# Covering a Helix-and-Loop Surface on a CheC-like Protein

The surface this minibinder covers is a mixed one: target helices offering both greasy and charged side chains, a loop rich in proline and glycine, and a strand edge with more loops beside it. The target is a CheC-like protein domain-containing protein from Tunicatimonas. Every structure and every binding result described here was computed by a model; none was measured.

Target sequence: MNVLTSTEQKVAQEMINAGYTNAAQSFSGIAQQQVTIQTSTLEIATESSDQLNLAKEGDLRLVTTEIMGEMKGKSYLLLNESECEAIYQACLPPGGSAESRKVMGEAVIKEIDNIISAAVITEFSNRFQVSIFGDVPYLFDGPEAEISRIIQADFADNAETGCYLFANTYFAFENNTKLQPQFFWKLPSDFLQRIKEYAQKASAVS

Starting binder sequence: MSERSREILRAALAALIKVPAHRVEEIDEALEKVKESGDSEESREDIEFIITFKEMMRRVFLERIEKIERELQ

Modelled complex:
């Protein structure tokens, strides 16, 4: 069963891309250099269990943002240690003790998640004309198995969940550093209906 | 701009203010812990690092907030 038509899929993709483009501007401000955020073709699924592939090993960082307001949902930013260290090098001032750099690095990672999630939520909000926002991000730190368990527990709580959005995400820095975090979404069933309605309105105008 | 669009922007602004406020509290807690650990050259350098980072983050927060406020004008 195909959740969205090809045209509807393109609409969802365009919303995500617009959010990432806008987020990159604020991200560049933190990194004090030009940063771009690109994504692969969006995969939209109604069943989560076999779609989630944590292609990262070792100790991971998971940042989550709850979507609050007239549409509920959750975003997930997943990074490994080397990706976090690259972000720290790009975004933190020089110096600081190891402990202070860890704490400030975690603050940066949570802020990057907020910048990206808020920009995408804004695109959903404006296009669907619903009042929604991201809540304060939360950071989990642990081995892959523990992080996977957290995500699976969230996905198992699916009474209102309609779909999951997956895509490879790429952060490209002016200094040629390139990172491949995972950034994905758990969204309610009315998200799909709103995409369909938005796509119909766009088609009718043309 | 429609009144619905203004309502949406006001909600976005409120959320954007809440998240930076929480972040600043975390940074200030870290700063106080370093101050409590003693008065050494290392701790003074660490304090300068945290303050520098805090000022950078406040500038980014302010720019994001001001952008939304201009749209509401």
């Amino acid at each position: 069963m195909n959740v969205l038509t090809s045209t509807e899929q393109k609409v969802a993709q365009e919303m995500i891309n617009a959010g990432y483009t806008n987020a990159a501007q604020s991200f560049s401000g933190i990194a004090q250099q030009q940063v771009t955020i690109q994504t692969s073709t969006l995969e939209i699924a109604t069943e989560s269990s076999d779609q989630l592939n944590l292609a990262k090993e070792g100790d991971l960082r998971l940042v989550t943002t709850e979507i609050m307001g007239e549409m509920k949902g959750k975003s997930y930013l997943l990074l490994n240690e080397s990706e976090c260290e690259a972000i720290y090098q790009a975004c933190l001032p020089p110096g600081g003790s190891a402990e202070s750099r860890k704490v400030m690095g975690e603050a940066v990672i949570k802020e990057i998640d907020n910048i990206i999630s808020a920009a995408v939520i804004t695109e959903f909000s404006n296009r669907f004309q619903v009042s929604i926002f991201g809540d304060v991000p939360y950071l989990f730190d642990g081995p892959e198995a523990e992080i996977s368990r957290i995500i699976q527990a969230d996905f198992a709580d699916n009474a209102e969940t309609g779909c999951y959005l997956f895509a490879n995400t790429y952060f490209a820095f002016e200094n040629n550093t390139k990172l491949q975090p995972q950034f994905f979404w758990k969204l309610p069933s009315d998200f799909l209906q709103r995409i369909k309605e938005y796509a119909q309105k766009a088609s009718a105008v043309s | 701009m429609s009144e619905r669009s203004r309502e949406i922007l006001r909600a976005a602004l409120a959320a954007l203010i809440k998240v930076p406020a929480h972040r600043v509290e975390e940074i200030d807690e870290a700063l106080e812990k370093v101050k409590e650990s003693g008065d050494s050259e290392e701790s003074r350098e660490d304090i300068e690092f945290i303050i520098t980072f805090k000022e950078m983050m406040r500038r980014v927060f302010l720019e994001r907030i001001e952008k939304i406020e201009r749209e509401l004008q």

Two binder helices form the interface. On helix 1, the binder's Arg4 paired with the target's Glu70, Lys18 with Asp135 and Glu26 with Lys110. On helix 2, Asp46 hydrogen-bonded to the target's Ser97 and Ser100, Phe49 and Phe53 lay against the Leu92-Pro93 loop and Met104, and Arg64 reached Glu111 and Asn114. This starting design was the first template, the reference for each mutant until a better one replaced it.

## 1. F49A + F53L + M57I

Relative to the template, F49A + F53L + M57I was predicted to weaken the association with the target. All three sit on helix 2. Phe49 had touched the target from Leu92 to Met104; Ala49 kept only Pro93 and Met104. Leu53 lost Pro93 and Ala107, while Ile57 still met Glu111. The smaller side chains probably left less contact, but the substitutions came together, so none can be singled out. The template stayed.

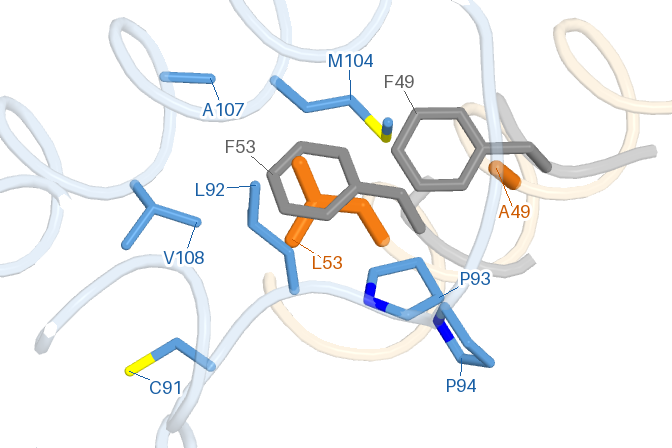
Close-up of F49A and F53L near the target's Leu92, Pro93, Met104 and Val108, with the old side chains gray, the new ones orange and the target's residues blue. Throughout, dashed lines are the polar contacts of just the one model drawn; only those that persist from model to model count as bonds in the text.

## 2. E26R + A30G + V34L + F49Y

With E26R + A30G + V34L + F49Y present, the binder's hold on the target was predicted to loosen greatly. On helix 1, Glu26 had formed a salt bridge with the target's Lys110; Arg26 had no steady partner. On helix 2, Tyr49 kept much of the loop contact and gained a hydrogen bond to the backbone of Pro93. Placing a positive charge near Lys110 was a likely part of the cost. The template was unchanged.

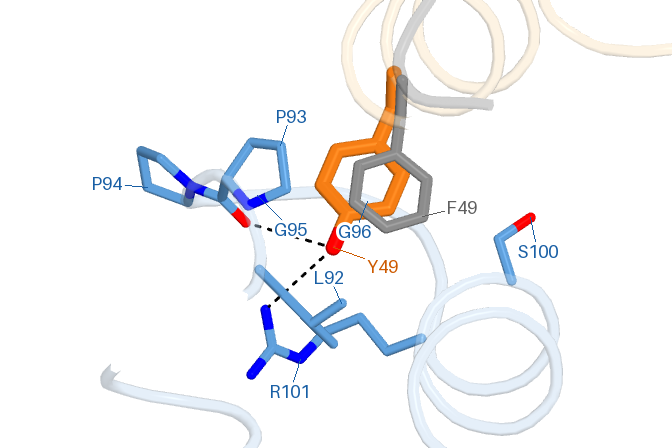
Close-up of F49Y beside the target's Pro93, Pro94, Gly95, Gly96 and Arg101.

## 3. R4Y + I8H + D46Y + R64L

Grafting R4Y + I8H + D46Y + R64L onto the template was predicted to loosen its grip on the target severely. On helix 1, Tyr4 lost Arg4's contacts with the target's Glu70 and Gln129, and His8 left the Gln129-Ser131 loop. On helix 2, Tyr46 spread over the Pro93-Gly96 loop, and Leu64 lost the links to Glu111 and Asn114. Uncharged Tyr4 could not replace the salt bridge, which may explain some of the loss, though the whole binder also shifted. The template stood.

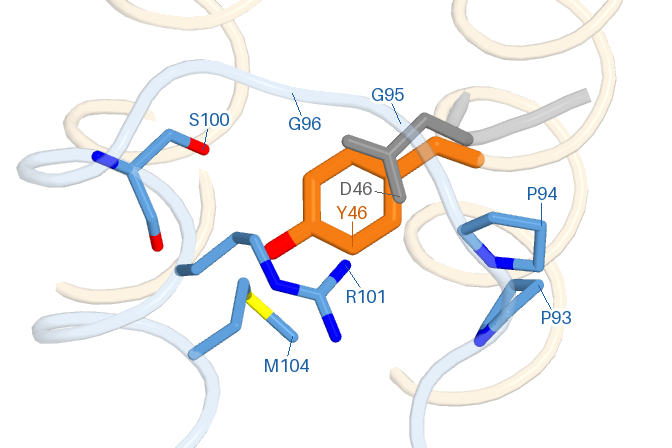
Close-up of D46Y near the target's Pro93, Gly95, Gly96, Ser100 and Arg101, with the old binder laid onto the new pose.

## 4. R4W + L16H + D46W + F49Y

Once the R4W + L16H + D46W + F49Y mutant was adopted, the binder was predicted to bind the target far more loosely. Trp46 covered the target's loop from Leu92 to Gly96, and His16, on helix 1, reached Asp135 and Val136. Trp4, however, lost the pairing with Glu70. Broad aromatic contact on helix 2 evidently did not make up for the other changes in the model. The binder also settled in a different pose, so individual effects cannot be separated. The template remained.

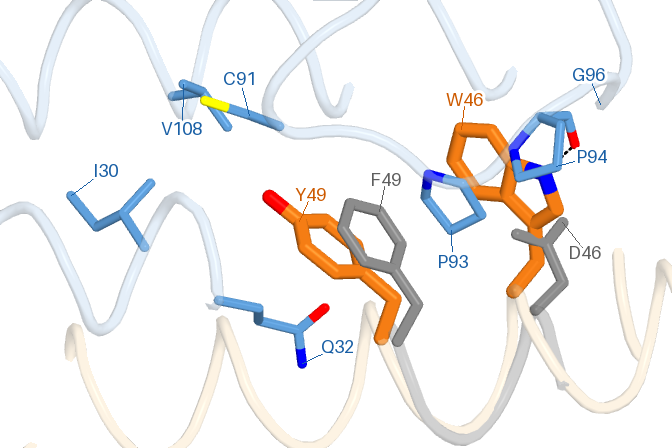
Close-up of D46W and F49Y around the target's Cys91, Pro93, Pro94 and Gly96, with the old binder laid onto the new pose.

## 5. H22W + D46L + R64T

For the H22W + D46L + R64T mutant, binding to the target was expected to decrease sharply relative to the template. Trp22, on helix 1, kept the target's Val136 and added Lys110. On helix 2, Leu46 touched Pro93 and Gly95 but lost the serines, and Thr64 gave up Ser26, Glu111, Asn114 and Ile115 for Phe133. Leucine cannot form side-chain hydrogen bonds, a probable handicap at position 46. The pose differed here too, and the template was kept.

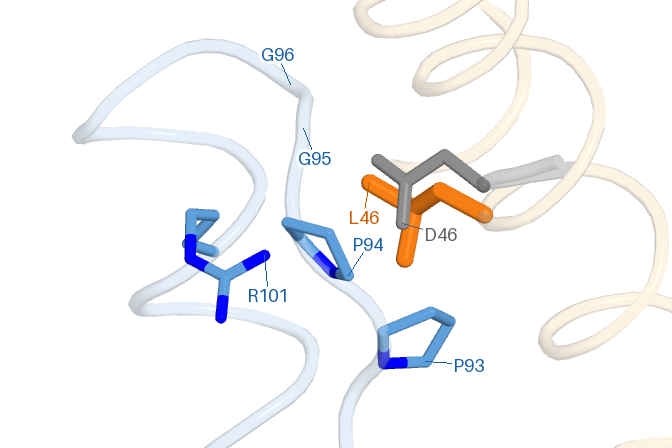
Close-up of D46L near the target's Pro93, Pro94, Gly95 and Gly96, with the old binder laid onto the new pose.

## 6. E26R + D46N + F49L + M57I

Relative to the template, E26R + D46N + F49L + M57I was predicted to weaken the association with the target. Arg26 switched partners, from the target's Lys110 to Glu106. Asn46 held the backbone of Ser97 and the contact with Ser100, but not the packing on Ser97. Leu49 kept just Pro93 and Gly95. The thinner contact along helix 2 may have mattered, although four substitutions were combined. The template carried on.

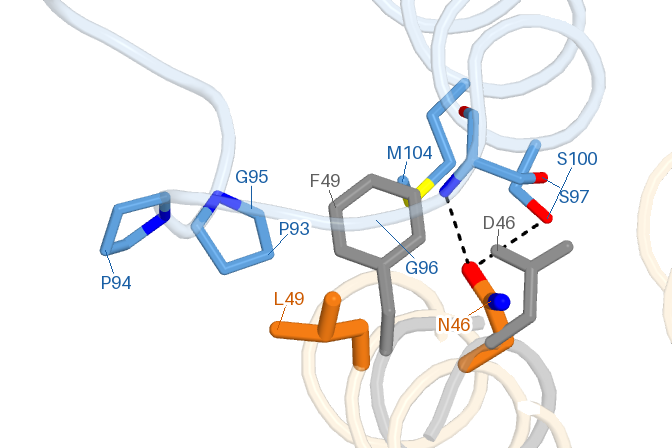
Close-up of D46N and F49L near the target's Pro93, Gly95, Ser97 and Ser100.

## 7. R4Q + D46S + T52I

With R4Q + D46S + T52I present, the binder's hold on the target was predicted to loosen. Gln4 still met the target's Gln129 but lost Glu70. Ser46 preserved Asp46's hydrogen bonds to Ser97 and Ser100, though not its packing, and Ile52, also on helix 2, stayed on Pro93. With so much retained, the missing charge at position 4 is a plausible cause, not a proven one. The template stayed in place.

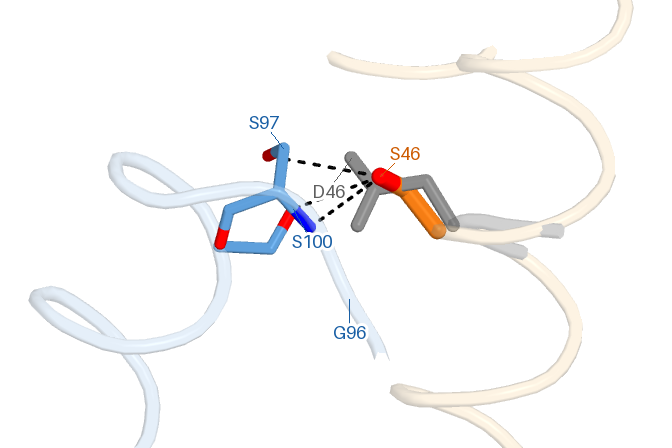
Close-up of D46S beside the target's Gly96, Ser97 and Ser100.

## 8. A12Q + R23I + F49N + F53L

Grafting A12Q + R23I + F49N + F53L onto the template was predicted to improve its grip on the target. On helix 1, Gln12 packed against the target's Thr122 and hydrogen-bonded to Ser125 and Asn126, where Ala12 had done nothing steady. Ile23 replaced an arginine lying close to the like-charged Lys110, and packed on Ala107, Lys110, Glu111 and Pro137. On helix 2, Asn49 touched less than Phe49 but hydrogen-bonded to the backbone of Pro94, while Leu53 kept Leu92, Met104 and Val108. Relief from like charge at position 23 probably helped, but the four cannot be ranked. This mutant became the new template.

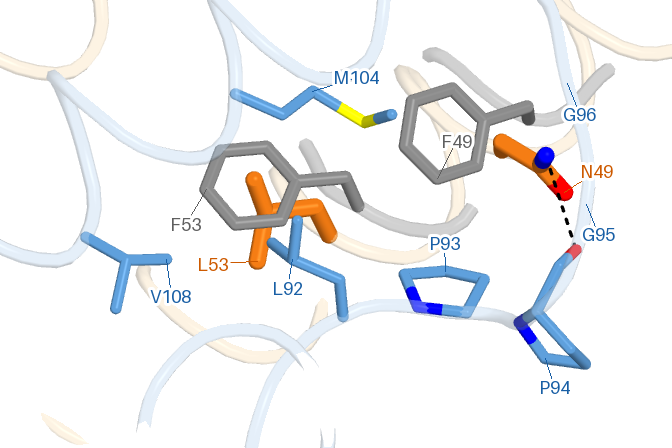
Close-up of F49N and F53L near the target's Leu92, Pro93, Pro94, Met104 and Val108.

## 9. D46M + L53T + K67M

Once the D46M + L53T + K67M mutant was adopted, the binder was predicted to bind the target more loosely. On helix 2, Met46 made only faint contact with the target's Ser97 and Ser100, and Thr53 kept Met104 but lost Leu92 and Val108. Lys67 had contributed little to begin with. Methionine could not renew Asp46's hydrogen bonds, a likely part of the decline. The template from mutant 8 was retained.

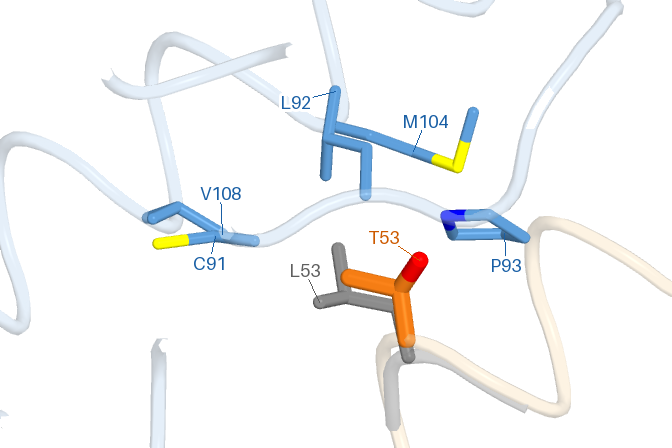
Close-up of L53T near the target's Leu92, Pro93, Met104 and Val108.

## 10. E7F + L53R + F61W

For the E7F + L53R + F61W mutant, binding to the target was expected to decrease drastically relative to the template. In the template, Glu7 on helix 1 sat near the like-charged Glu70 of the target, Leu53 lay on Leu92, Met104 and Val108, and Phe61 only grazed Glu111. The model found no reliable placement for the mutant, so there are no new contacts to interpret. A charged arginine among those greasy target residues is one plausible problem. The template held.

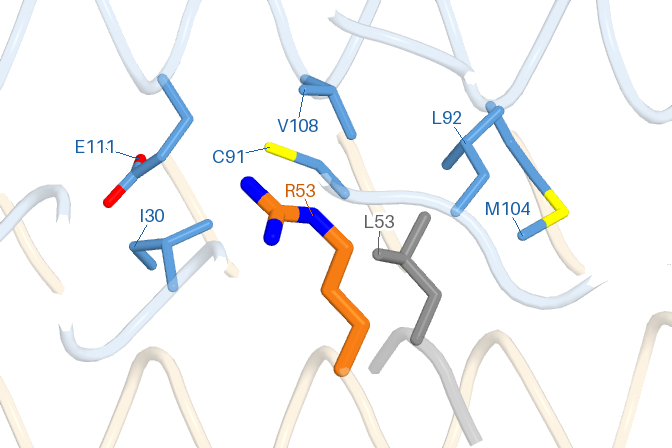
Close-up of L53R around the target's Leu92, Met104, Val108 and Glu111.

## 11. D46E + T52I + L53I + R64I

Relative to the template, D46E + T52I + L53I + R64I was predicted to weaken the association with the target. All four lie on helix 2. Glu46 kept its hydrogen bonds to the target's Ser97 but lost Ser100. Ile53 traded Val108 for Pro93, and Ile52 barely met Pro93. Ile64 kept only a light touch on Ser26. Isoleucine cannot replace arginine's charge or hydrogen bonding, which probably contributed. The template was not replaced.

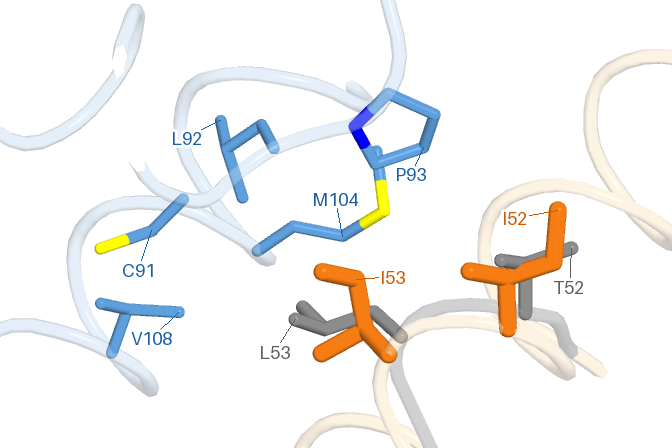
Close-up of T52I and L53I near the target's Leu92, Pro93, Met104 and Val108.

## 12. I23L + D46I + K67L

With I23L + D46I + K67L present, the binder's hold on the target was predicted to loosen greatly. Leu23, on helix 1, stayed on the target's Lys110 and Glu111 but left Ala107 and Pro137. On helix 2, Ile46 packed on Gly96 and lost every hydrogen bond to Ser97 and Ser100. That swap of a polar side chain for a greasy one is a reasonable suspect. The template stayed as it was.

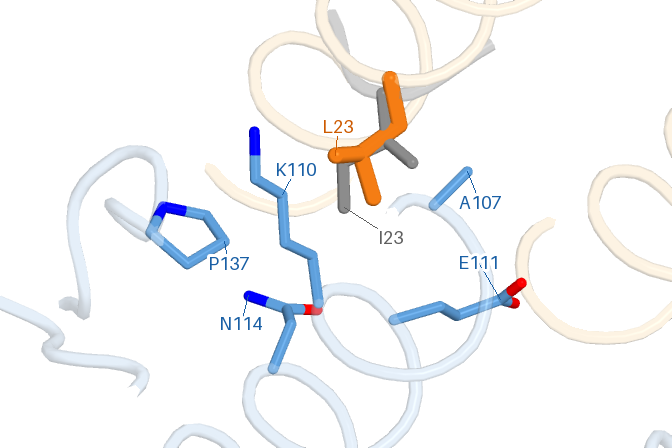
Close-up of I23L near the target's Ala107, Lys110, Glu111 and Pro137.

## 13. R4A + Q12E + D46S

Grafting R4A + Q12E + D46S onto the template was predicted to loosen its grip on the target severely. Ala4 lost the salt bridge to the target's Glu70. Glu12 remained at Thr122 but let go of Ser125 and Asn126. Ser46 again kept the hydrogen bonds to Ser97 and Ser100 without the packing. The lost charge pair on helix 1 probably counted, though the mutant does not isolate it. The template continued.

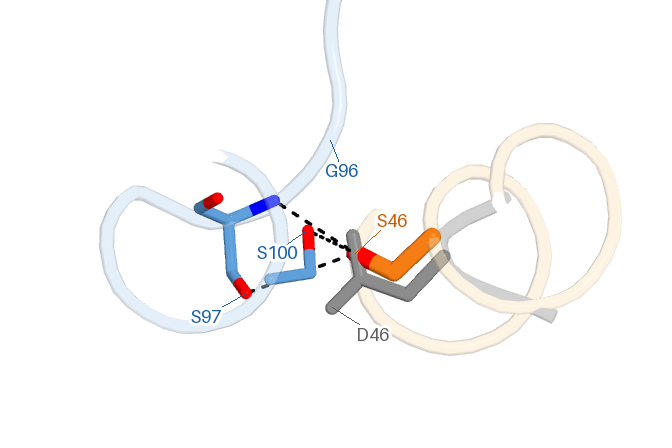
Close-up of D46S with the target's Gly96, Ser97 and Ser100.

## 14. I8M + V19A + N49Q + M56R

Once the I8M + V19A + N49Q + M56R mutant was adopted, the binder was predicted to bind the target about as before. On helix 1, Met8 kept the target's Gln129, Val130 and Ser131, while Ala19 lost most of Val19's contact. On helix 2, Gln49 matched Asn49 contact for contact, and Arg56 added hydrogen bonds to Gln32 and to the backbone of Ile30 and Cys91. Gains at 56 may have offset losses at 19. With no predicted advantage, it was not carried forward.

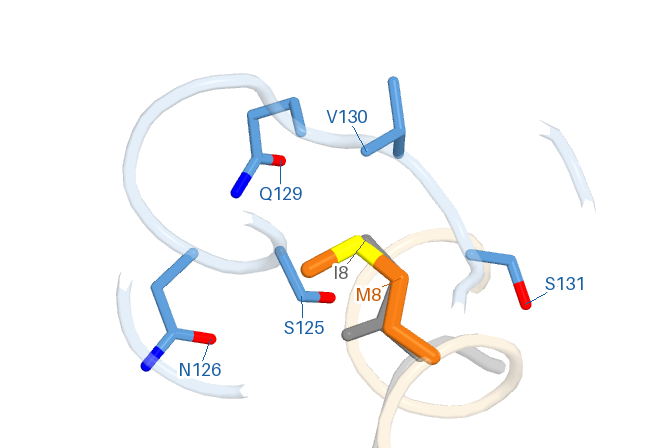
Close-up of I8M against the target's Gln129, Val130 and Ser131.

## 15. R4K + P20H + M56I

For the R4K + P20H + M56I mutant, binding to the target was expected to increase relative to the template. On helix 1, Lys4 retained the salt bridge with the target's Glu70 and packed on Val130, while His20 had no steady contact. On helix 2, Ile56 held Ile30 and added Gln32. Lysine preserves the positive charge, which fits the result, but Gln12 lost its hydrogen bonds to Ser125 and Asn126, so the contacts do not fully explain the gain. This mutant became the template.

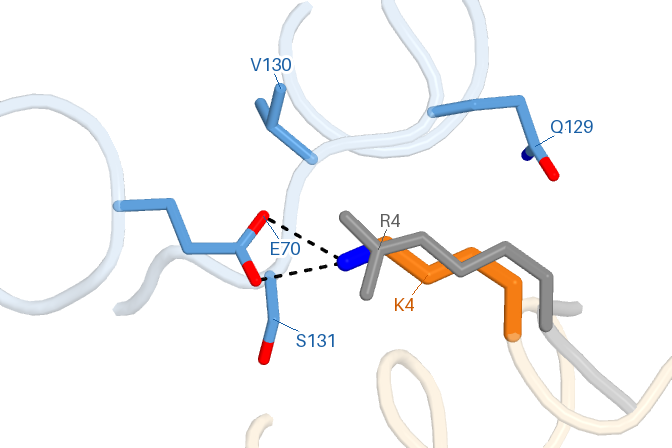
Close-up of R4K near the target's Glu70, Gln129, Val130 and Ser131.

## 16. K4N + A11F + R64F

Relative to the template, K4N + A11F + R64F was predicted to weaken the association with the target. On helix 1, Asn4 lost the target's Glu70, and the larger Phe11 still only brushed Ser131 and Phe133. On helix 2, Phe64 packed on Ile115, Ala118 and Ala119 but lost Ser26 and the hydrogen bond to Asn114. Neutral asparagine cannot form the salt bridge, a likely contributor. The template was left standing.

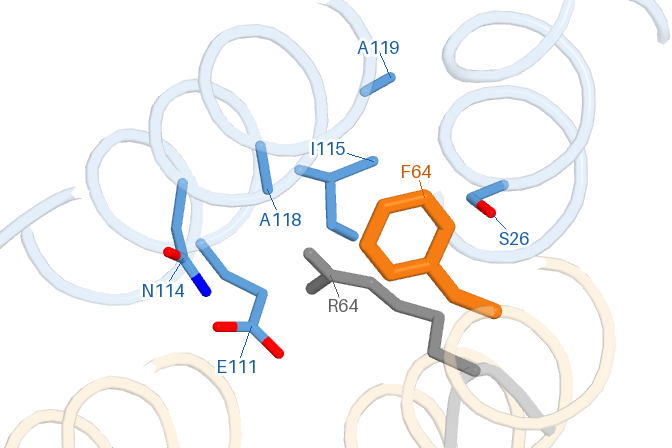
Close-up of R64F near the target's Ser26, Asn114, Ile115, Ala118 and Ala119.

## The final design

The best design overall was mutant 15, predicted to bind far better than the start. It carries R4K, A12Q, P20H, R23I, F49N, F53L and M56I.

Final binder sequence: MSEKSREILRAQLAALIKVHAHIVEEIDEALEKVKESGDSEESREDIENIITLKEIMRRVFLERIEKIERELQ

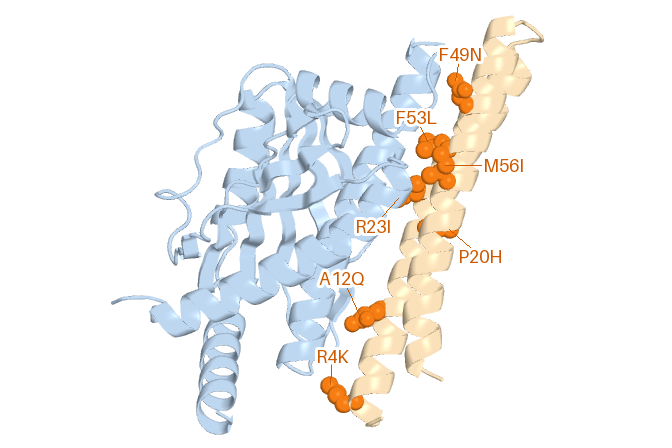
The whole final complex, with the target pale blue, the binder pale orange and the side chains that differ from the start shown as orange spheres.

## What this target wants from a binder

The predictions favor a positive charge at binder position 4, facing the target's Glu70: arginine and lysine served, while every mutant with an uncharged residue there was predicted to be weaker. They favor aspartate at 46, beside Ser97 and Ser100. Greasy, aromatic and even closely related polar replacements all appeared in weaker mutants, though always alongside other substitutions.

Position 53 suits leucine, against Leu92, Met104 and Val108; threonine, isoleucine and arginine came with losses. Position 49 seems to accept a polar asparagine or glutamine that reaches the backbone of Pro94, whereas alanine, leucine and tyrosine appeared only in weaker mutants. Arginine at 64 is worth keeping, since no replacement came with a gain. Isoleucine fits at 23 and 56, with less certainty because each arrived in a group.

The things to avoid are a positive charge at 26, near Lys110, and the assumption that a larger side chain means a better one: tyrosine and tryptophan at 46 covered more of the loop, yet their mutants were predicted to bind far worse.